# Redesigning an antibody against a Rikenellaceae putative acetyltransferase

The target was a putative acetyltransferase from Rikenellaceae: MIERLESPAPAELDALTALWEGSVRATHDFLAPEDIAFFRRMVREEALSGVEELYVIRDSENRFAAFAGIEAGNLEMLFVAPGKRGKGLGRELVEYLVAHRGVRRVDVNEQNAQATGFYARMGFRVVSRSDTDPSGRPYPILHLSL

The starting antibody Fv, numbered sequentially along each chain, was: VH: EVQLQQSGPELVQPGASVKISCKTSGYIIDLFSFHWVKQSHGKSLEWIGGIRTLYDKISYKQSFKDKATLTVDKSSSTAYMELNSLTSEDSAVYYCATLMLLYWGQGTLVTVSA VL: DILLTQSPAILSVSPGERVSFSCRASQSVYKELHWFQQRINGSPRLLIEYASKLESGIPSRFSGSGSGTDFTLTINSVESEDIADYYCQQSLNKVLTFGSGTKLEIK

Co-folded model of the target and the binder:
Amino acid sequence: MIERLESPAPAELDALTALWEGSVRATHDFLAPEDIAFFRRMVREEALSGVEELYVIRDSENRFAAFAGIEAGNLEMLFVAPGKRGKGLGRELVEYLVAHRGVRRVDVNEQNAQATGFYARMGFRVVSRSDTDPSGRPYPILHLSL
Amino acid sequence: EVQLQQSGPELVQPGASVKISCKTSGYIIDLFSFHWVKQSHGKSLEWIGGIRTLYDKISYKQSFKDKATLTVDKSSSTAYMELNSLTSEDSAVYYCATLMLLYWGQGTLVTVSA
Amino acid sequence: DILLTQSPAILSVSPGERVSFSCRASQSVYKELHWFQQRINGSPRLLIEYASKLESGIPSRFSGSGSGTDFTLTINSVESEDIADYYCQQSLNKVLTFGSGTKLEIK
């Protein structure tokens, strides 16, 4: 079920970016529309193509249902397709990555209550906070660790 | 609106080194790759290399691997390229660019006197 | 490295004419092919990304098409401000490459 993507093809990058955008629009009401467009370029061109390890779950129709990205032990990305939420896919990915890939840290938007609650239930705790996100925008980040 | 401001023109002797700067806003330098491009007079654009600042990873075109060194200083929001062991063939305009080459600096003319 | 071959080296057309620029890749780059304009004394300017996506602020007379190995940039009615060199560039892998360029001249 969980598959590592080595050097994703352009069509796969497009599909994962669309998954990311759909997920963010459904779960990140606090983001301005223009900020979503800015982050989409960063996700497609920098994050997905450049992250050390990229893992996916596909549905029964072979479409991407969820993905996660890891860099230096940090969970950089975790996204579930809007129509696939509530089915334990995010938990499945995190449990796999913690157990088998040595993931111990994640960063999450403080304003994303669903995600912060999810990571707390998975055993992550807040170890620090940044007032702005990496782009300098007013989206505070919680830094979590096991 | 992203602006990339490059350091001024350089006139240098063969065998010397030069370090070109490219300054921008801090949030751009933290997230997006910076690329360097050479354009010799009357010739096409040639990609030198890029630094993926999000993950601190560097790629070079093979022919520039021993010629160019790319660095960034996030605290000053500045990307750098150092060219070593200069010859007349290194005389060119050098550009920096970011956001998948959407924004370009004004170019830095390097002239190697021979 | 992926070689990009642009043809012809020079296009000479009258104002208002339709013109097309050709770029051929040595291997498939899917849609990871972009077009740039460079006016005399200017920096390159991105016109088209991903073969056909027109950048914000670029006039609608510019369009792009193609995928795989064969790509075309088109200006449907050339204006005097379009005098420039035009380059294709691929981003399929970590090593970026540019085509040799096509110079557009207005008669």

Every structure and outcome here came from computation, and none from an assay.

## Trial 1

Heavy-chain phenylalanine 32 went to methionine, heavy-chain leucine 54 to isoleucine, and light-chain tyrosine 30 to histidine. On the target, Phe32 had rested against Phe38, Arg41, Met42 and Glu46, Leu54 against Glu46 and Ala47, and Tyr30 against Pro10.

Bearing these substitutions, the binder was predicted to bind less strongly. Met32 kept only Met42 and Ile54 only Ala47, while His30 still met Pro10. Thinner packing probably outweighed a new backbone hydrogen bond between heavy-chain Ile28 and target Ser135. The starting design remained the incumbent.

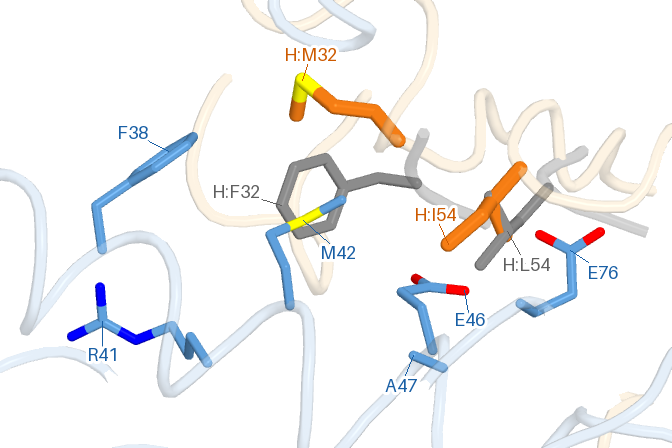
Heavy-chain phenylalanine 32 to methionine and leucine 54 to isoleucine near target Phe38, Met42, Glu46 and Ala47, with old side chains gray, new ones orange and target residues blue. Dashes in these pictures mark polar contacts in a single prediction; the text goes by what most predictions agree on, which may be fewer bonds.

## Trial 2

This trial changed heavy-chain arginine 52 to tyrosine, heavy-chain tyrosine 55 to asparagine, and light-chain tyrosine 50 to asparagine. In CDR-H2, Arg52 had formed a salt bridge with target Glu46, while Tyr55 hydrogen-bonded to the backbone of target Ala47 and lay against Gly50, Val51, Glu71 and Glu76. Tyr50 had hydrogen-bonded to target Glu45.

The changes probably left the binder holding on far less tightly, and they were dropped. No reliable complex emerged, though asparagine seemed too short to replace either tyrosine.

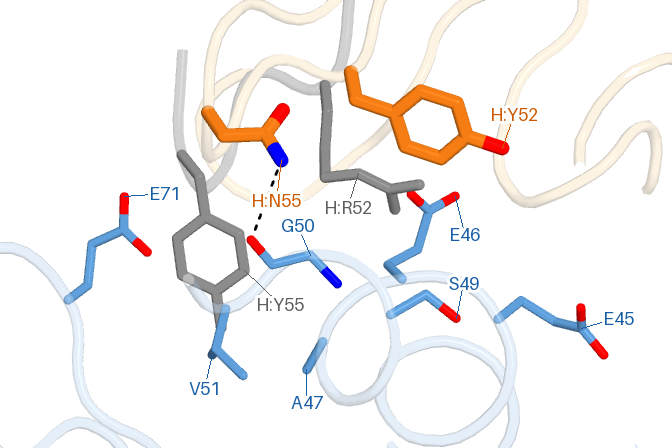
Heavy-chain arginine 52 to tyrosine and tyrosine 55 to asparagine, with target Glu46, Ala47, Gly50 and Glu71.

## Trial 3

Heavy-chain leucine 54 to aspartate was paired with heavy-chain tyrosine 55 to arginine. Both original residues had touched target Ala47, with Leu54 also against Glu46.

This variant lost a great deal of predicted affinity and could not be placed with confidence. Aspartate may have been repelled by Glu46, and arginine, despite the nearby glutamates, lacked tyrosine's ring. The incumbent stayed.

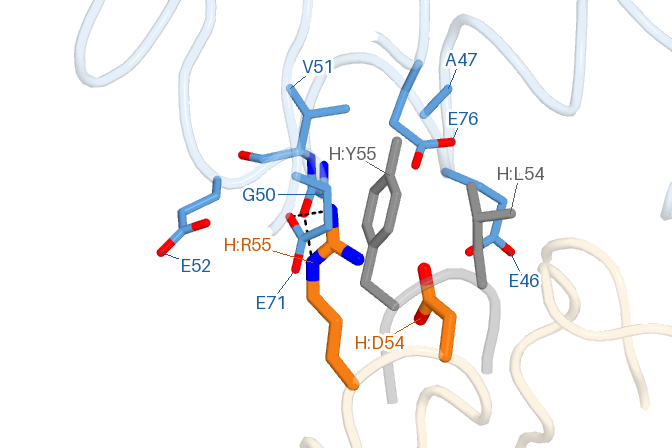
Heavy-chain leucine 54 to aspartate and tyrosine 55 to arginine, with target Glu46, Ala47, Glu71 and Glu76.

## Trial 4

Next came heavy-chain aspartate 30 to methionine, heavy-chain serine 33 to lysine, and light-chain glutamate 49 to aspartate. Asp30 had only grazed target Pro134, Ser33 had hydrogen-bonded to target Glu46, and the framework residue Glu49 had paired with target Arg41.

Under these substitutions, computed affinity fell sharply, and none was kept. The binding geometry was uncertain, but lysine may have been too long for serine's niche, and aspartate too short to reach Arg41.

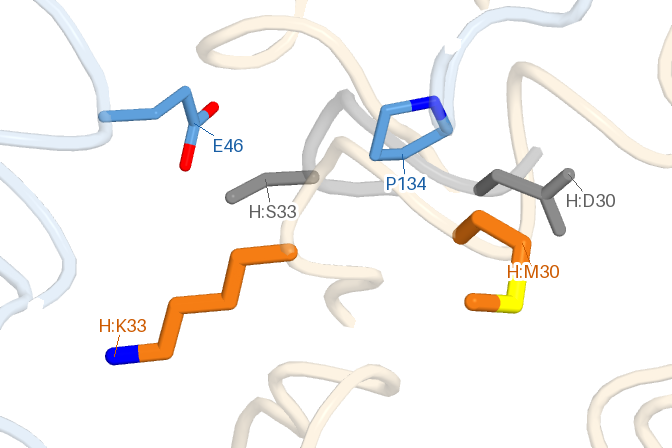
Heavy-chain serine 33 to lysine and aspartate 30 to methionine, with target Glu46 and Pro134.

## Trial 5

Light-chain glutamate 49 to aspartate returned, alongside heavy-chain tyrosine 27 to threonine and leucine 54 to serine. Their respective target partners had been Arg41, Ser135, and the Glu46–Ala47 pair.

The modelled outcome was a large loss of binding, with no dependable structure. All three side chains had shrunk, plausibly leaving gaps. The incumbent was unchanged.

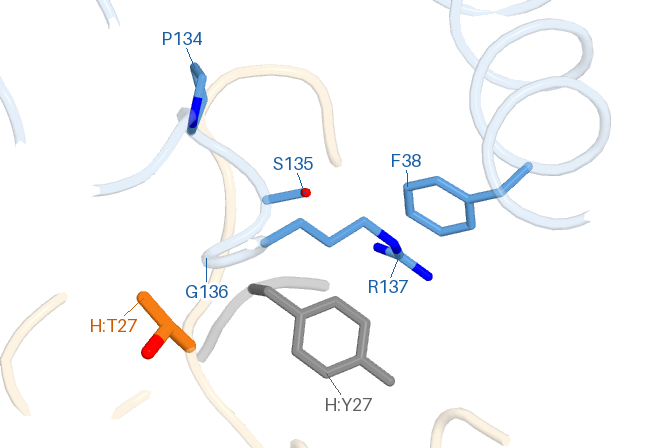
Heavy-chain tyrosine 27 to threonine, laid onto the earlier design's pose near target Phe38, Pro134 and Ser135.

## Trial 6

The heavy chain took isoleucine 28 to tyrosine and arginine 52 to asparagine. Ile28, in CDR-H1, had made no lasting target contact. Arg52, besides its salt bridge, had touched target Gly50 and hydrogen-bonded to the backbone of Glu45 and Glu46.

With this pair, the binder was expected to bind more tightly, and it became the incumbent. Tyr28 took over from heavy-chain Tyr27 against target Ser135, Asn52 retained a hydrogen bond to the Glu46 backbone, and light-chain Lys31 gained a salt bridge with target Asp14. Arginine's charge was apparently dispensable, although either substitution could have driven the gain.

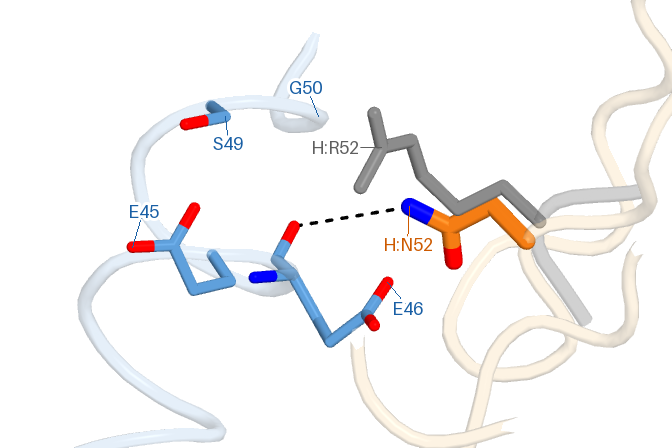
Heavy-chain arginine 52 to asparagine, with target Glu45, Glu46 and Gly50.

## Trial 7

Heavy-chain tyrosine 27 went to valine, heavy-chain serine 33 to isoleucine, and light-chain tyrosine 30 to histidine. Tyr27 by now only brushed target Phe38, while Ser33 still bonded to target Glu46 and Tyr30 rested on target Pro10.

Carrying these changes, the binder was predicted to bind far less strongly, so the incumbent stood. No trustworthy pose was found. One likely cost was placing bulky, nonpolar isoleucine where a hydroxyl had met a carboxylate.

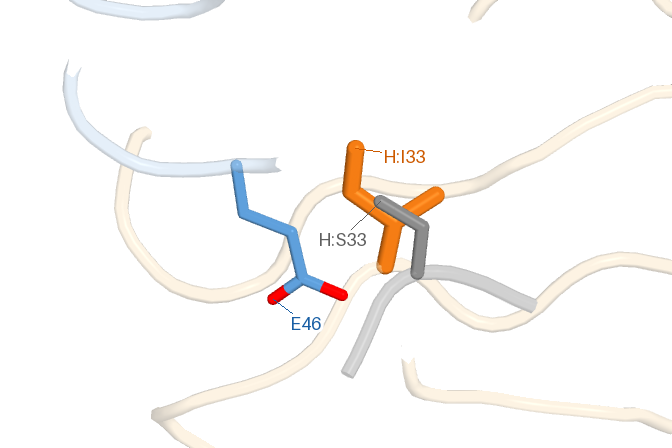
Heavy-chain serine 33 to isoleucine beside target Glu46.

## Trial 8

Heavy-chain tyrosine 55 to asparagine was combined with heavy-chain leucine 99 to isoleucine. Tyr55 had covered the target patch from Ala47 to Val51, plus Glu71 and Glu76, whereas Leu99 in CDR-H3 had scarcely reached target Arg41.

The pair probably left binding much weaker and was discarded. The complex was too uncertain to inspect, but losing the well-packed ring was a likelier cause than reshaping a marginal leucine.

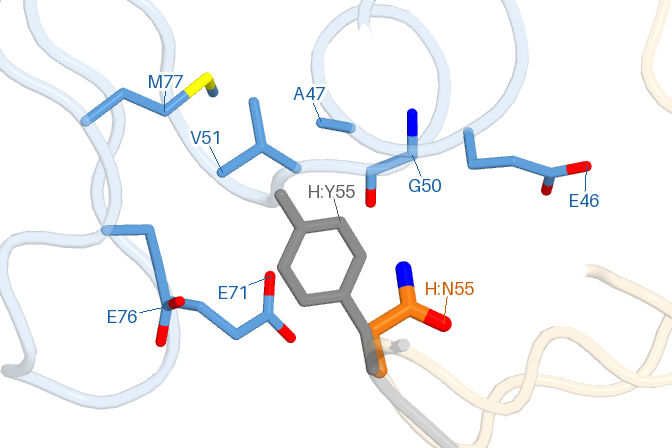
Heavy-chain tyrosine 55 to asparagine, laid onto the earlier design's pose near target Ala47, Val51, Glu71 and Glu76.

## Trial 9

The substitutions were heavy-chain tyrosine 27 to isoleucine, heavy-chain leucine 54 to phenylalanine, and light-chain glutamate 32 to phenylalanine. Tyr27 had skimmed target Phe38, and Leu54 had sat on target Glu46 and Ala47. Glu32, in CDR-L1, had touched target Pro10 and paired with Arg44.

The variant gave up much of its predicted affinity, yielded no convincing complex and was set aside. Phenylalanine could not supply the salt bridge, and at position 54 it may have fitted poorly.

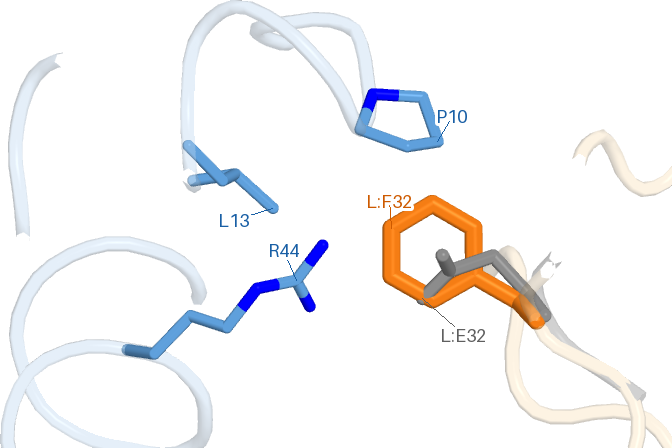
Light-chain glutamate 32 to phenylalanine, laid onto the earlier design's pose near target Pro10, Leu13 and Arg44.

## Trial 10

Three heavy-chain positions changed: aspartate 30 to asparagine, leucine 31 to phenylalanine, and threonine 53 to leucine. Asp30 had leaned on target Pro134. Leu31 had made only glancing contact with target Phe39, Met42, Glu46, Pro134 and Ser135, and Thr53 had no regular partner.

Under these substitutions, computed affinity went up, giving a new incumbent. Phe31 settled against Phe39, Met42 and Ser135, Asn30 loosened from Pro134, and Leu53 stayed clear of the target. The salt bridge from light-chain Lys31 disappeared. The larger ring plausibly filled a greasy patch better, but it was not tested alone.

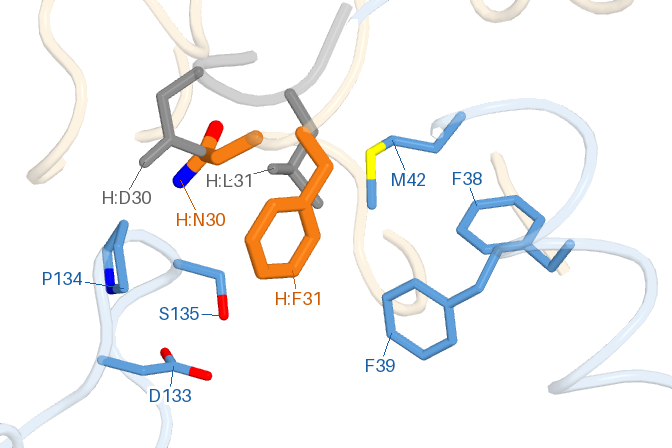
Heavy-chain leucine 31 to phenylalanine and aspartate 30 to asparagine, with target Phe39, Met42, Pro134 and Ser135.

## Trial 11

Heavy-chain leucine 99 went to threonine, heavy-chain leucine 102 to aspartate, and light-chain glutamate 55 to glutamine. Leu99 had rested against target Arg41, which Glu55 only just reached. Leu102 had made no consistent target contact.

The predicted outcome was a gain in binding, and this variant became the incumbent. Asp102 formed a salt bridge with Arg41, Thr99 lay against target Glu46, and Gln55 lost touch with the target.

CDR-H1 also rearranged. Heavy-chain Tyr28 traded target Phe38 for Gly136 and Pro138, Ile29 gained a backbone hydrogen bond to target Ser135, and Phe31 let go of target Phe39 and Ser135. The new charge pair was a plausible source of the gain, though the loop shift could also have contributed.

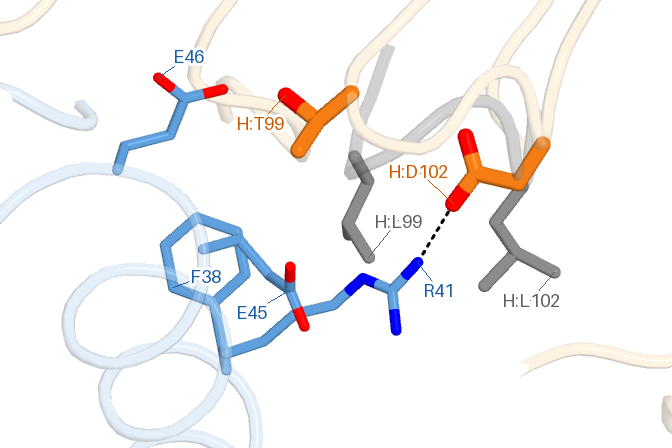
Heavy-chain leucine 99 to threonine and leucine 102 to aspartate, with target Arg41, Glu45 and Glu46.

## Trial 12

This trial made heavy-chain asparagine 52 to arginine, heavy-chain aspartate 102 to glutamate, and light-chain glutamate 32 to proline. Asn52 had hydrogen-bonded to target Glu46, while Asp102 and Glu32 had paired with target Arg41 and Arg44, respectively.

With these changes, the binder was expected to bind much less tightly, and the incumbent held. No credible pose resulted. Arginine had been tolerated at position 52 earlier, so suspicion fell more on proline, which removed a charge and may have distorted CDR-L1.

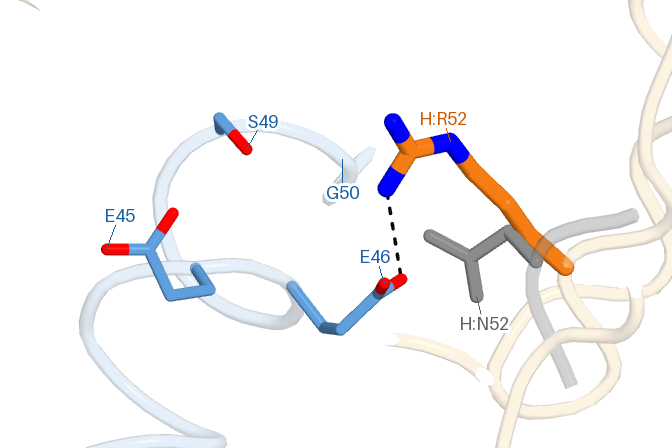
Heavy-chain asparagine 52 to arginine, with target Glu45, Glu46 and Gly50.

## Trial 13

Heavy-chain lysine 57 went to leucine, heavy-chain aspartate 102 to valine, and light-chain glutamate 32 to threonine. They had formed salt bridges with target Glu71, Arg41 and Arg44, respectively, and Lys57 had also bonded to the target's Gly50 backbone.

Bearing these substitutions, the binder was modelled as binding far more weakly, and they were rejected. Its placement was unresolved, but neutralizing all these charge pairs together was a likely cause.

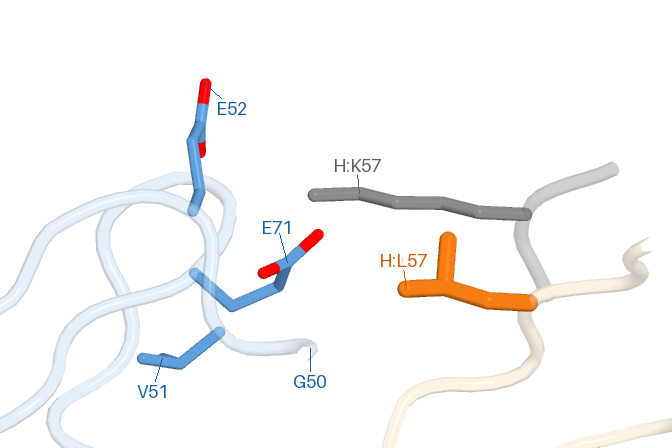
Heavy-chain lysine 57 to leucine, with target Gly50, Glu52 and Glu71.

## Trial 14

The heavy chain received phenylalanine 32 to isoleucine, serine 33 to lysine, and tyrosine 55 to methionine. On the target, Phe32 had contacted Phe38, Met42 and Glu46, Ser33 had bonded to Glu46, and Tyr55 had covered the patch around Val51.

The changes probably weakened binding greatly, leaving the incumbent in place. With no firm structure, one could only infer that aliphatic side chains replaced the rings poorly, or that lysine crowded Glu46.

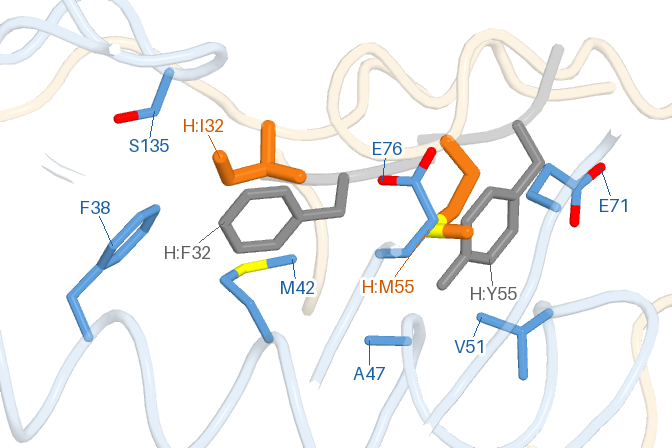
Heavy-chain phenylalanine 32 to isoleucine and tyrosine 55 to methionine, with target Phe38, Met42, Ala47 and Val51.

## Trial 15

Heavy-chain tyrosine 28 went to phenylalanine, phenylalanine 32 to leucine, and tyrosine 55 to asparagine. Tyr28 had lain along target Gly136, Arg137 and Pro138, Phe32 against target Phe38, Met42 and Glu46, and Tyr55 around target Val51.

The variant lost heavily in predicted affinity, had no reliable pose and was not adopted. Tyr55 had been replaced in other large losses too, so the missing hydroxyl at position 28 could not be judged.

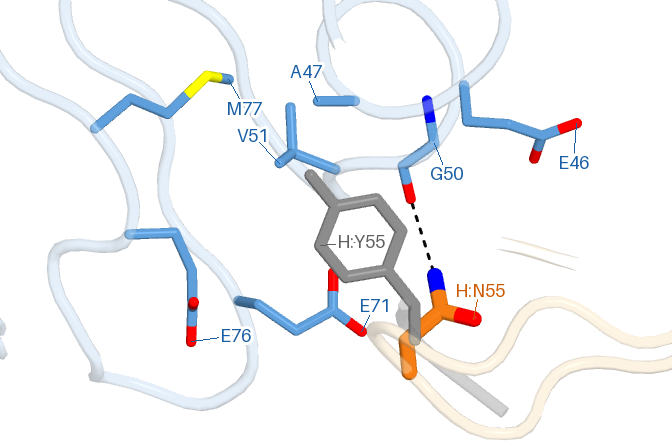
Heavy-chain tyrosine 55 to asparagine, with target Ala47, Val51, Glu71 and Glu76.

## The final design and what the target wants

The best design came from trial 11 and carried the substitutions of trials 6, 10 and 11. Its interface was confidently modelled, and it was predicted to bind far more strongly than the start.

Its sequence was: VH: EVQLQQSGPELVQPGASVKISCKTSGYYINFFSFHWVKQSHGKSLEWIGGINLLYDKISYKQSFKDKATLTVDKSSSTAYMELNSLTSEDSAVYYCATTMLDYWGQGTLVTVSA VL: DILLTQSPAILSVSPGERVSFSCRASQSVYKELHWFQQRINGSPRLLIEYASKLQSGIPSRFSGSGSGTDFTLTINSVESEDIADYYCQQSLNKVLTFGSGTKLEIK

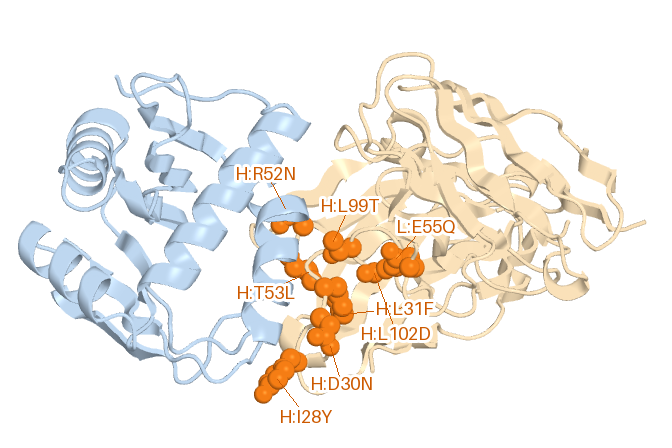
The final complex, with the target pale blue, the binder pale orange and side chains that differ from the start as orange spheres.

Every trial changed several residues, so lessons about single positions remained inferences. The predictions favored aromatic rings at heavy-chain Tyr55, over target Ala47, Gly50 and Val51, and at Phe32, against target Phe38 and Met42. Heavy-chain Tyr28 and its neighbors Ile29 and Asn30 held the target's Ser135–Pro138 loop, while light-chain Tyr30 and Leu92 covered target Pro10.

Around target Glu46, they favored small polar side chains, heavy-chain Ser33, Asn52 and Thr99, with Leu54 packed alongside. Light-chain Tyr50 supplied a hydrogen bond to target Glu45. Elsewhere they favored matched charges: heavy-chain Asp102 and light-chain Glu49 for target Arg41, light-chain Glu32 for Arg44, and heavy-chain Lys57 for Glu71.

The changes to avoid, by these predictions, were removing the ring at heavy-chain 32 or 55, enlarging Ser33, replacing Leu54, and shortening or neutralizing those charged partners.